Fitting a nanobody to a bacterial tyrosine phosphatase

The surface this nanobody covers is a patchwork of loops and helices on a protein-tyrosine-phosphatase from Pseudomonadota. One loop carries a tryptophan, another a pair of tyrosines, and a nearby helix mixes charged side chains with a methionine.

The target sequence: MRVLFVCLGNICRSPTAEAVLRQRLQQAGLAERIEVDSAGTGDWHVGKAPDPRTQEAASRRGYDLSGLRGRQVSADDFSRFDLVLAMDGANLRDLQRMRPAQARGELDLYLRRYDLAVDEVPDPYYGGTEGFEQVLDLLEQASDALLIELKGRL

The starting nanobody: QVQLVESGGGLVQAGGSLRLSCAASGRTSSVVAYGWFRQAPGKEREFVAAIMVSSGRTYYADSVKGRFTISRDNAKNTVYLQMNSLKPEDTAVYYCAALAYVLDEDGYLPLKSYWGQGTQVTVSS

Computed backbone of the complex, before any changes:
């Protein structure tokens, strides 16, 4: 079982989603059975570490993002990953345009799939320090629901 | 197949202003975002500002927020960077960038970066 989180740059929202779910998987004893990764639709930040503000906010909650590096989504990702989860509607539209016709993985909007009160992970750029905390709150809620689904699919 | 040509660089005293322009040509209808990056000697290229084509949303590196403004003239396919309150640490080669869809032979539409050749900005104390 393989899960991929996607945003535009792969330096804020999607690496945070990856780290949050990885911690849940480790705590549940599932880290060796379920693979999690993240990627960006664009290539502007390939090879770059996550945004320092994102890292700081995540670190305060015990998530270490410092080893993660941005990468771009590839065509193979749509078949290698069973579940590809977009952070927002623009990410989803870009992924739908990128997706090969023969791709086997599911593609969905993360927060909407799990019926959270909002459908999109907000871009923390516009929310200041509180924006990064809001992103973490939403990703933690969605991760708890995703973990239930993943357990049922094992 | 997006071409980007920067202009407007030069020498300016600290506290001064400069406006950079980036003329885009080619398959500009496939562009999702335009941006500015900069590279000082011996340093990595760093993000400065971006503008999303569809939404018009803008983004800025913390080091330039409040001093620099990115804007776009759709009719002229031109992107601007207004740089105010310039500091010596803003000295760099400034690159215009575009993120655009490119169709490969497998039908996959990756977003790829296109870069201009850069324009030198020098801020003297």
């Amino acid at each position: 079982m393989r899960v991929l989180f996607v945003c535009l740059g792969n330096i804020c929202r999607s690496p945070t989603a990856e780290a949050v779910l990885r911690q849940r998987l480790q705590q549940a004893g599932l880290a060796e059975r379920i693979e999690v990764d993240s990627a960006g639709t664009g290539d502007w930040h390939v090879g770059k570490a996550p945004d320092p503000r994102t890292q700081e906010a995540a670190s305060r909650r015990g998530y270490d993002l410092s080893g993660l590096r941005g990468r771009q989504v590839s065509a193979d990702d749509f078949s290698r990953f069973d579940l590809v989860l977009a952070m927002d509607g623009a990410n989803l539209r870009d992924l739908q345009r990128m997706r090969p016709a023969q791709a086997r993985g599911e593609l969905d909007l993360y927060l909407r799939r799990y019926d959270l009160a909002v459908d999109e992970v907000p871009d923390p750029y516009y929310g200041g320090t509180e924006g990064f905390e809001q992103v973490l709150d939403l990703l933690e809620q969605a991760s708890d629901a995703l973990l239930i689904e993943l357990k049922g699919r094992l | 197949q997006v071409q980007l040509v920067e202009s407007g660089g030069g020498l300016v005293q600290a506290g001064g202003s400069l406006r950079l322009s980036c003329a885009a040509s080619g398959r500009t209808s496939s562009v999702v975002a335009y941006g500015w990056f900069r590279q000082a000697p011996g340093k990595e290229r760093e993000f400065v500002a971006a503008i999303m084509v569809s939404s018009g949303r803008t983004y800025y590196a913390d080091s330039v927020k409040g001093r620099f403004t990115i804007s776009r003239d759709n009719a002229k396919n031109t992107v601007y960077l207004q740089m105010n309150s310039l500091k010596p640490e803003d000295t760099a080669v400034y690159y215009c960038a575009a993120l655009a869809y490119v169709l490969d032979e497998d039908g996959y539409l990756p977003l790829k970066s296109y870069w201009g050749q850069g324009t030198q900005v020098t801020v003297s104390s």

Residues are numbered sequentially along each chain, not by an antibody scheme. All structures and changes in binding here are computed, and none has been checked by measurement.

At the outset, the nanobody's A33, F37, A50, A97 and L99 gather around target W44. CDR2 meets the target's tyrosine loop, while CDR3 reaches the helix bearing target D94, R97 and M98. Each design is compared with its parent, the best sequence up to that point.

The first design combines G35->F in CDR1 with L109->F and S113->V in CDR3, and will presumably bind far more weakly than the parent. No reliable binding pose emerges. In the parent, G35 grazes target W44, and S113 hydrogen-bonds to target D43 and W44. Valine lacks serine's hydroxyl and a ring at 35 may crowd the tryptophan, but the three effects cannot be separated.

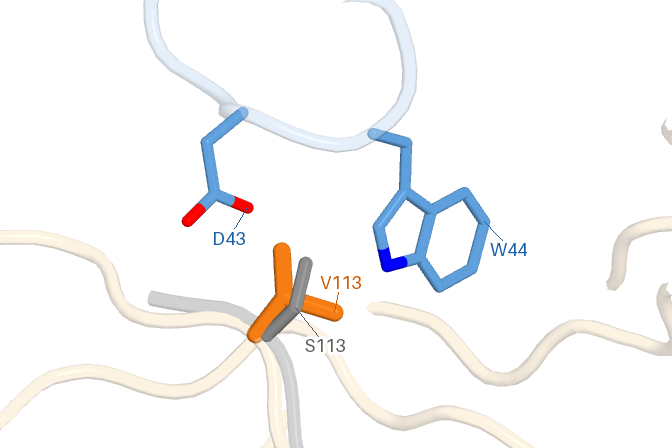
S113->V laid onto the parent's pose beside target D43 and W44, with the old side chain gray, the new one orange and target residues blue. The close-ups each come from a single predicted structure, whose polar contacts are dashed; a bond that most other predictions lack is treated as absent in the text.

With L111->Q in CDR3, predicted binding comes out weaker than the parent's. Leucine rests against target T41, G42 and M98. Glutamine keeps the T41 contact and the backbone hydrogen bond to target Q72, and adds a hydrogen bond to target D94, but leaves G42 and M98. A polar bond seems a poor trade for nonpolar packing here.

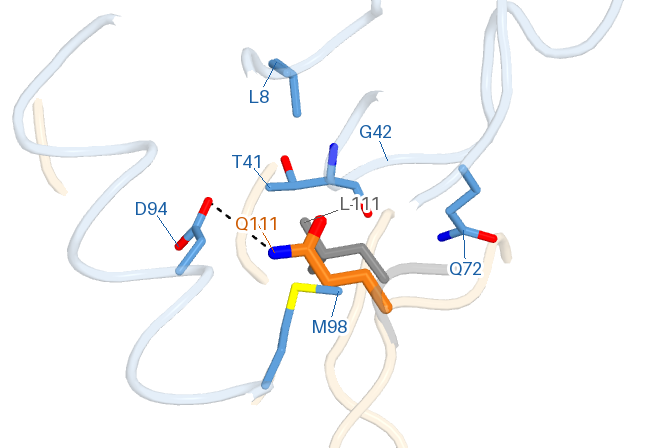
L111->Q with target L8, T41, G42, Q72, D94 and M98.

Next come Y59->L in CDR2 and S113->P in CDR3. In silico, affinity declines steeply, and the complex has no dependable pose. Y59 lies against target D123, Y125 and Y126 and hydrogen-bonds to D123, which a leucine side chain cannot do. Proline removes both the hydroxyl and the backbone NH at 113, next to target D43. Either substitution could be responsible.

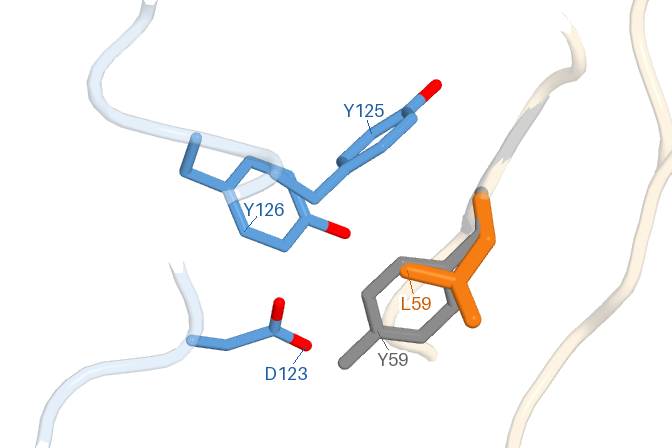
Y59->L laid onto the parent's pose, with target D123, Y125 and Y126.

A design carrying Y34->N and G35->K in CDR1, plus L109->F, is expected to bind much more weakly than the parent. Its placement on the target is uncertain. Y34 and G35 only brush target W44, and L109 only brushes target R97 and M98, so lost contacts explain little. Forcing a long, charged lysine into a glycine's space may be the trouble.

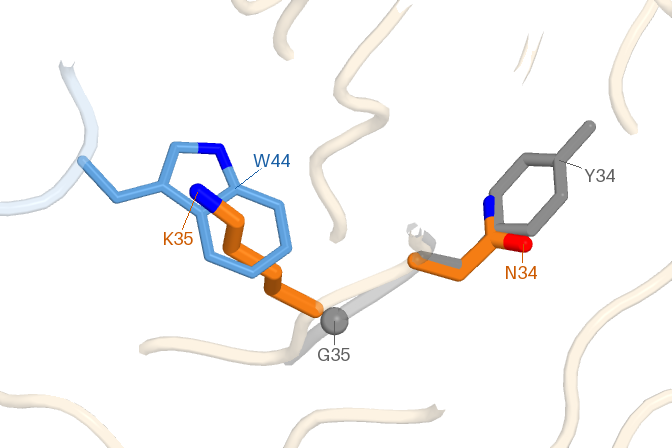
G35->K and Y34->N laid onto the parent's pose near target W44.

With Y101->F in CDR3, computed binding comes out stronger. Tyrosine hydrogen-bonds to target D94 and lies against D94 and R97. Phenylalanine gives up the bond, keeps that packing and also reaches target M98, while the binder's L109 settles against R97. The ring apparently matters more than its hydroxyl, perhaps because aspartate is equally well served by water. This design becomes the parent.

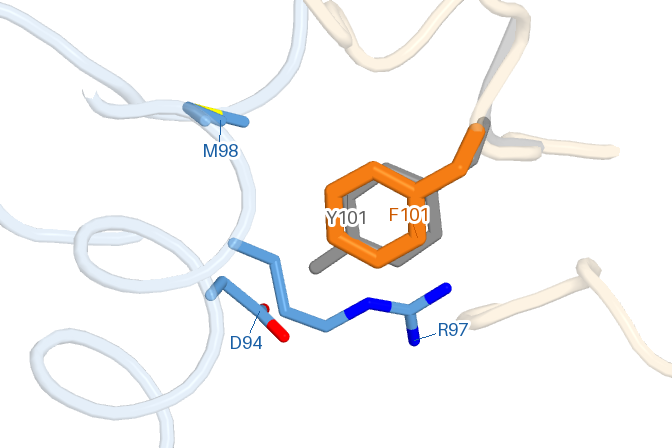
Y101->F with target D94, R97 and M98.

Y108->N and L109->E arrive together in CDR3, and in silico affinity improves over the parent. Y108 hydrogen-bonds to the backbone of target V73 and covers S74, A75, F78, M98 and P100, whereas asparagine merely skims A75 and P100. Glutamate at 109 keeps leucine's contact with target R97 and adds a salt bridge. That pairing plausibly outweighs the lost packing, which extends to the binder's A50 and L111, though neither substitution is tested alone. Both are carried forward.

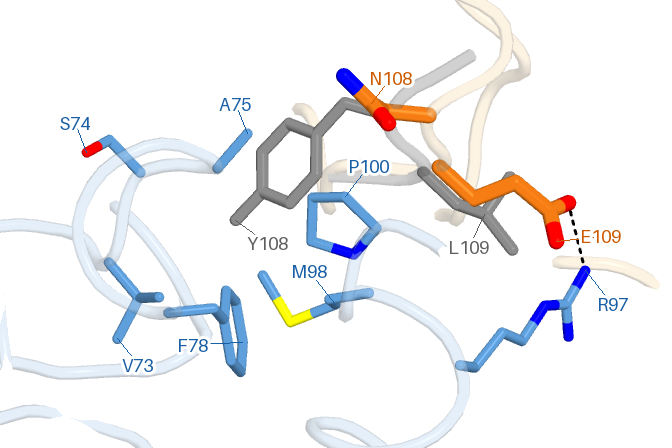
Y108->N and L109->E with target V73, S74, A75, F78, R97, M98 and P100.

The variant with F101->V and L111->F will presumably bind far more weakly than this new parent. It finds no convincing pose. Valine may be too short to replace the ring against target D94 and R97, and phenylalanine may be too bulky beside target T41 and Q72.

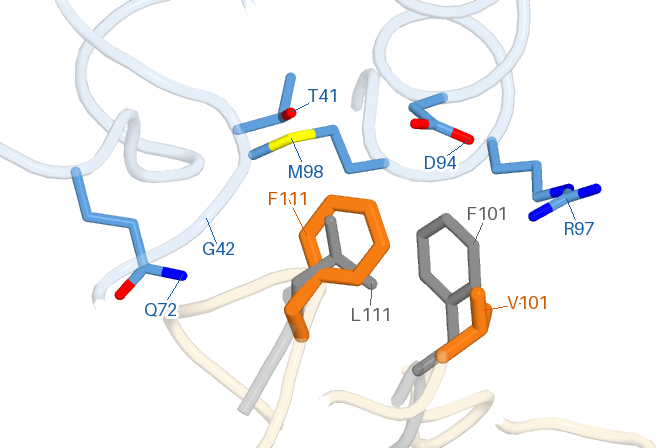
L111->F and F101->V with target T41, G42, Q72, D94, R97 and M98.

With L99->D alone in CDR3, modelled binding comes out far weaker, and no trustworthy pose remains. The parent's leucine sits against target G42 and W44. Aspartate offers less nonpolar surface and brings a charge that is costly to shield from water, which probably makes it a poor neighbour for the tryptophan.

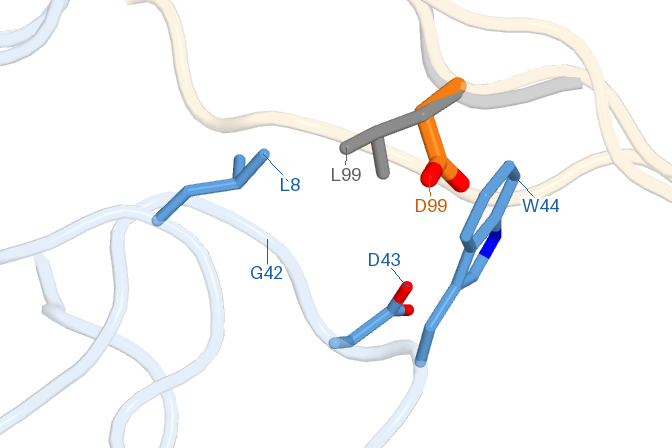
L99->D laid onto the parent's pose, with target L8, G42, D43 and W44.

A33->E changes CDR1, and in silico affinity falls far below the parent's. Glutamate touches target W44 just as alanine does, but the binder's M52 leaves target L8 and S113 loses its hydrogen bond to W44. New backbone hydrogen bonds to target Y125 and Y126 do not compensate. A larger, charged residue seems to disturb the fit around the tryptophan.

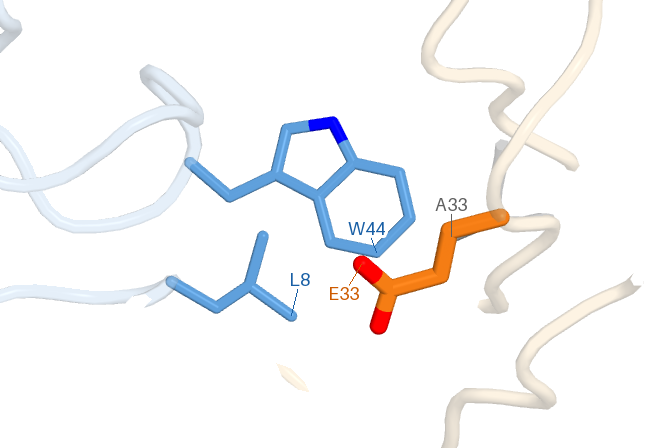
A33->E with target L8 and W44.

The design with M52->R and R57->G in CDR2 and L111->I in CDR3 is expected to bind more strongly than the parent. Arginine at 52 retains the contact with target L8, despite sitting near the like-charged target R13. Isoleucine keeps T41 and the backbone bond to Q72, and regains target M98. The binder's R57, T58 and Y59 contacts with target Y126 disappear, as does the S113 bond to W44. Meanwhile its Y60 and D62 engage target R53, and W115 meets W44. The gain may reflect this broader shift and cannot be assigned to one substitution. All three pass into the parent.

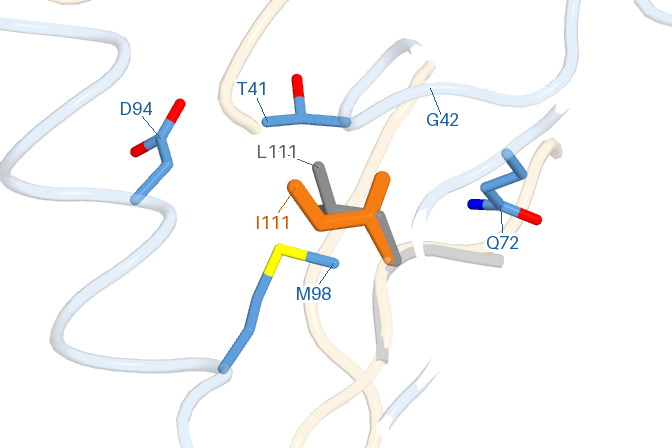
L111->I with target T41, G42, Q72, D94 and M98.

With F101->M, predicted binding comes out much weaker than the parent's. Methionine still touches target D94 and R97 but loses M98. Being nonpolar is apparently not enough, and a flexible chain may cover this helix less well than a flat, rigid ring.

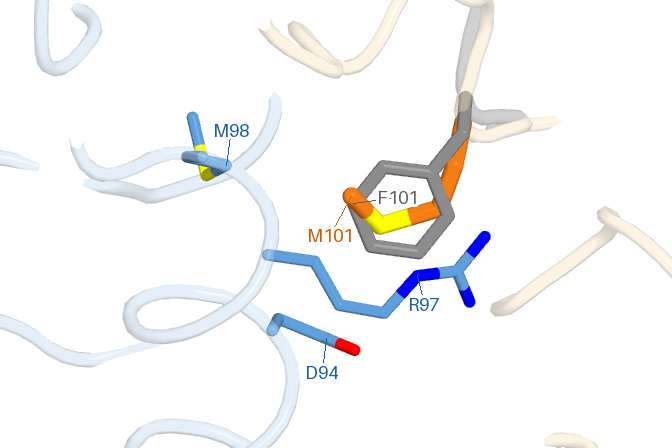
F101->M with target D94, R97 and M98.

G35->F, A98->M and L99->D together give a large decline in computed affinity. No pose can be assigned with confidence. The binder's G35 and A98 have only glancing contact with target W44, while L99 now nestles against target L8, G42 and W44. L99->D was damaging alone in an earlier parent, so this says little about the other two.

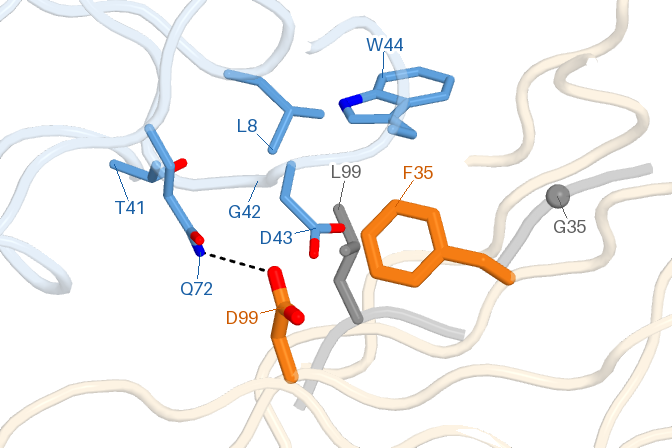
L99->D and G35->F with target L8, T41, G42, D43, W44 and Q72.

The Y34->W and F101->W variant will presumably bind far more weakly than the parent. Position 34 still only grazes target W44, and tryptophan at 101 touches the same target D94, R97 and M98. Elsewhere, the binder's Y60 loses its backbone bond to target R53 and S113 gains one to D43. These contacts do not explain so large a drop.

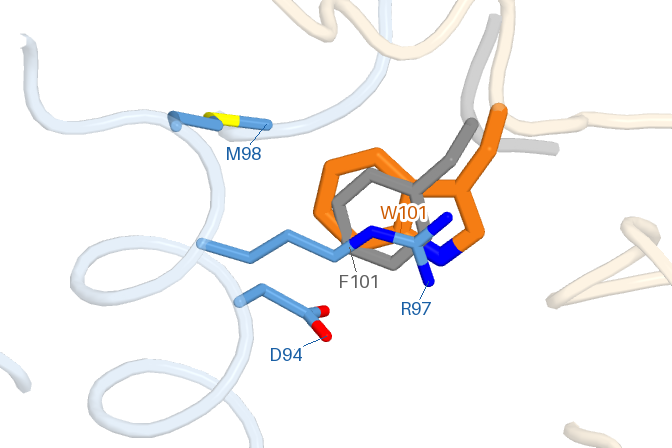
F101->W with target D94, R97 and M98.

With R52->K and I111->Y, modelled binding comes out far weaker, without a credible pose. Lysine preserves the charge beside target L8 and R13, while tyrosine puts a large ring where isoleucine fits against target T41 and M98. Crowding at 111 would agree with the phenylalanine design, although each ring came with another substitution.

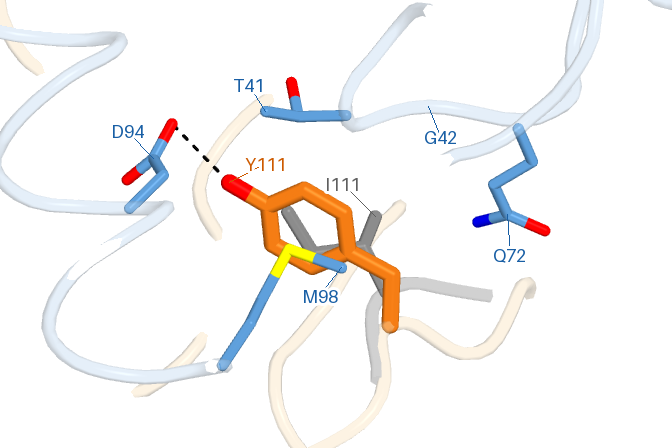
I111->Y with target T41, G42, Q72, D94 and M98.

In silico, the Y59->N variant's affinity is on par with the parent's. In this parent, tyrosine packs only against target D123. Asparagine hydrogen-bonds to D123, touches target Y125 and makes a backbone bond to Y126. The binder's K65 also bonds to the Y125 backbone, while A33 slips away from W44. The changes seem to cancel, and the parent stays.

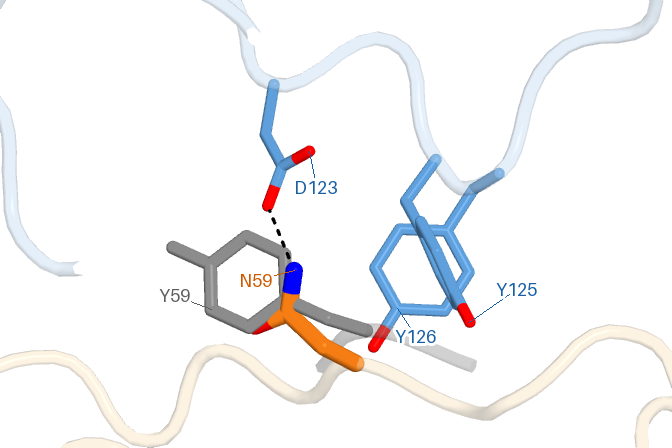
Y59->N with target D123, Y125 and Y126.

The best design overall carries M52->R, R57->G, Y101->F, Y108->N, L109->E and L111->I. It has a confidently modelled interface and is predicted to bind far more strongly than the starting nanobody.

Its sequence: QVQLVESGGGLVQAGGSLRLSCAASGRTSSVVAYGWFRQAPGKEREFVAAIRVSSGGTYYADSVKGRFTISRDNAKNTVYLQMNSLKPEDTAVYYCAALAFVLDEDGNEPIKSYWGQGTQVTVSS

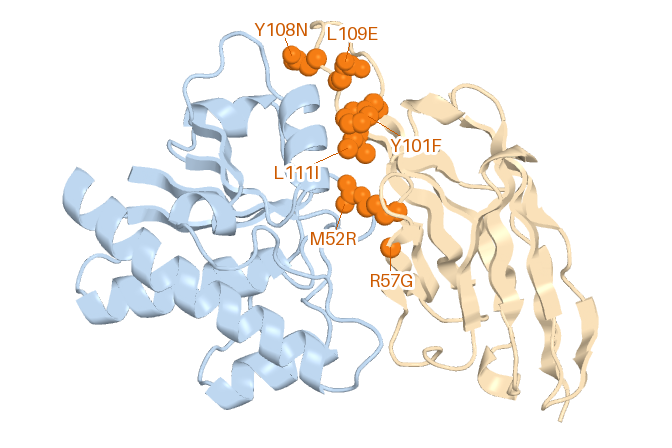
The whole final complex, with the target pale blue, the binder pale orange and side chains that differ from the start as orange spheres.

The predictions favor a snug, uncharged setting for target W44, supplied by the binder's A33, F37, A50, A97, L99 and W115. They favor keeping 33 small and 99 nonpolar, since an acid at either is costly. Designs that enlarge G35 or replace S113, which hydrogen-bonds to target D43, also fare badly, though only combinations were tried.

Against the helix with target D94, R97 and M98, the predictions favor phenylalanine at binder position 101 over tyrosine or methionine. At 111 they favor a branched aliphatic residue against target T41 and M98, with its backbone bonded to Q72. Glutamine there, and probably large rings, are best avoided.

Around the edges, the favored design pairs its E109, D62 and E44 with target R97, R53 and K48 respectively, while position 59 accepts tyrosine or asparagine beside target D123. In these models, opposite charges suit the rim, and extra hydrogen bonds do not make up for a poorer fit in the middle.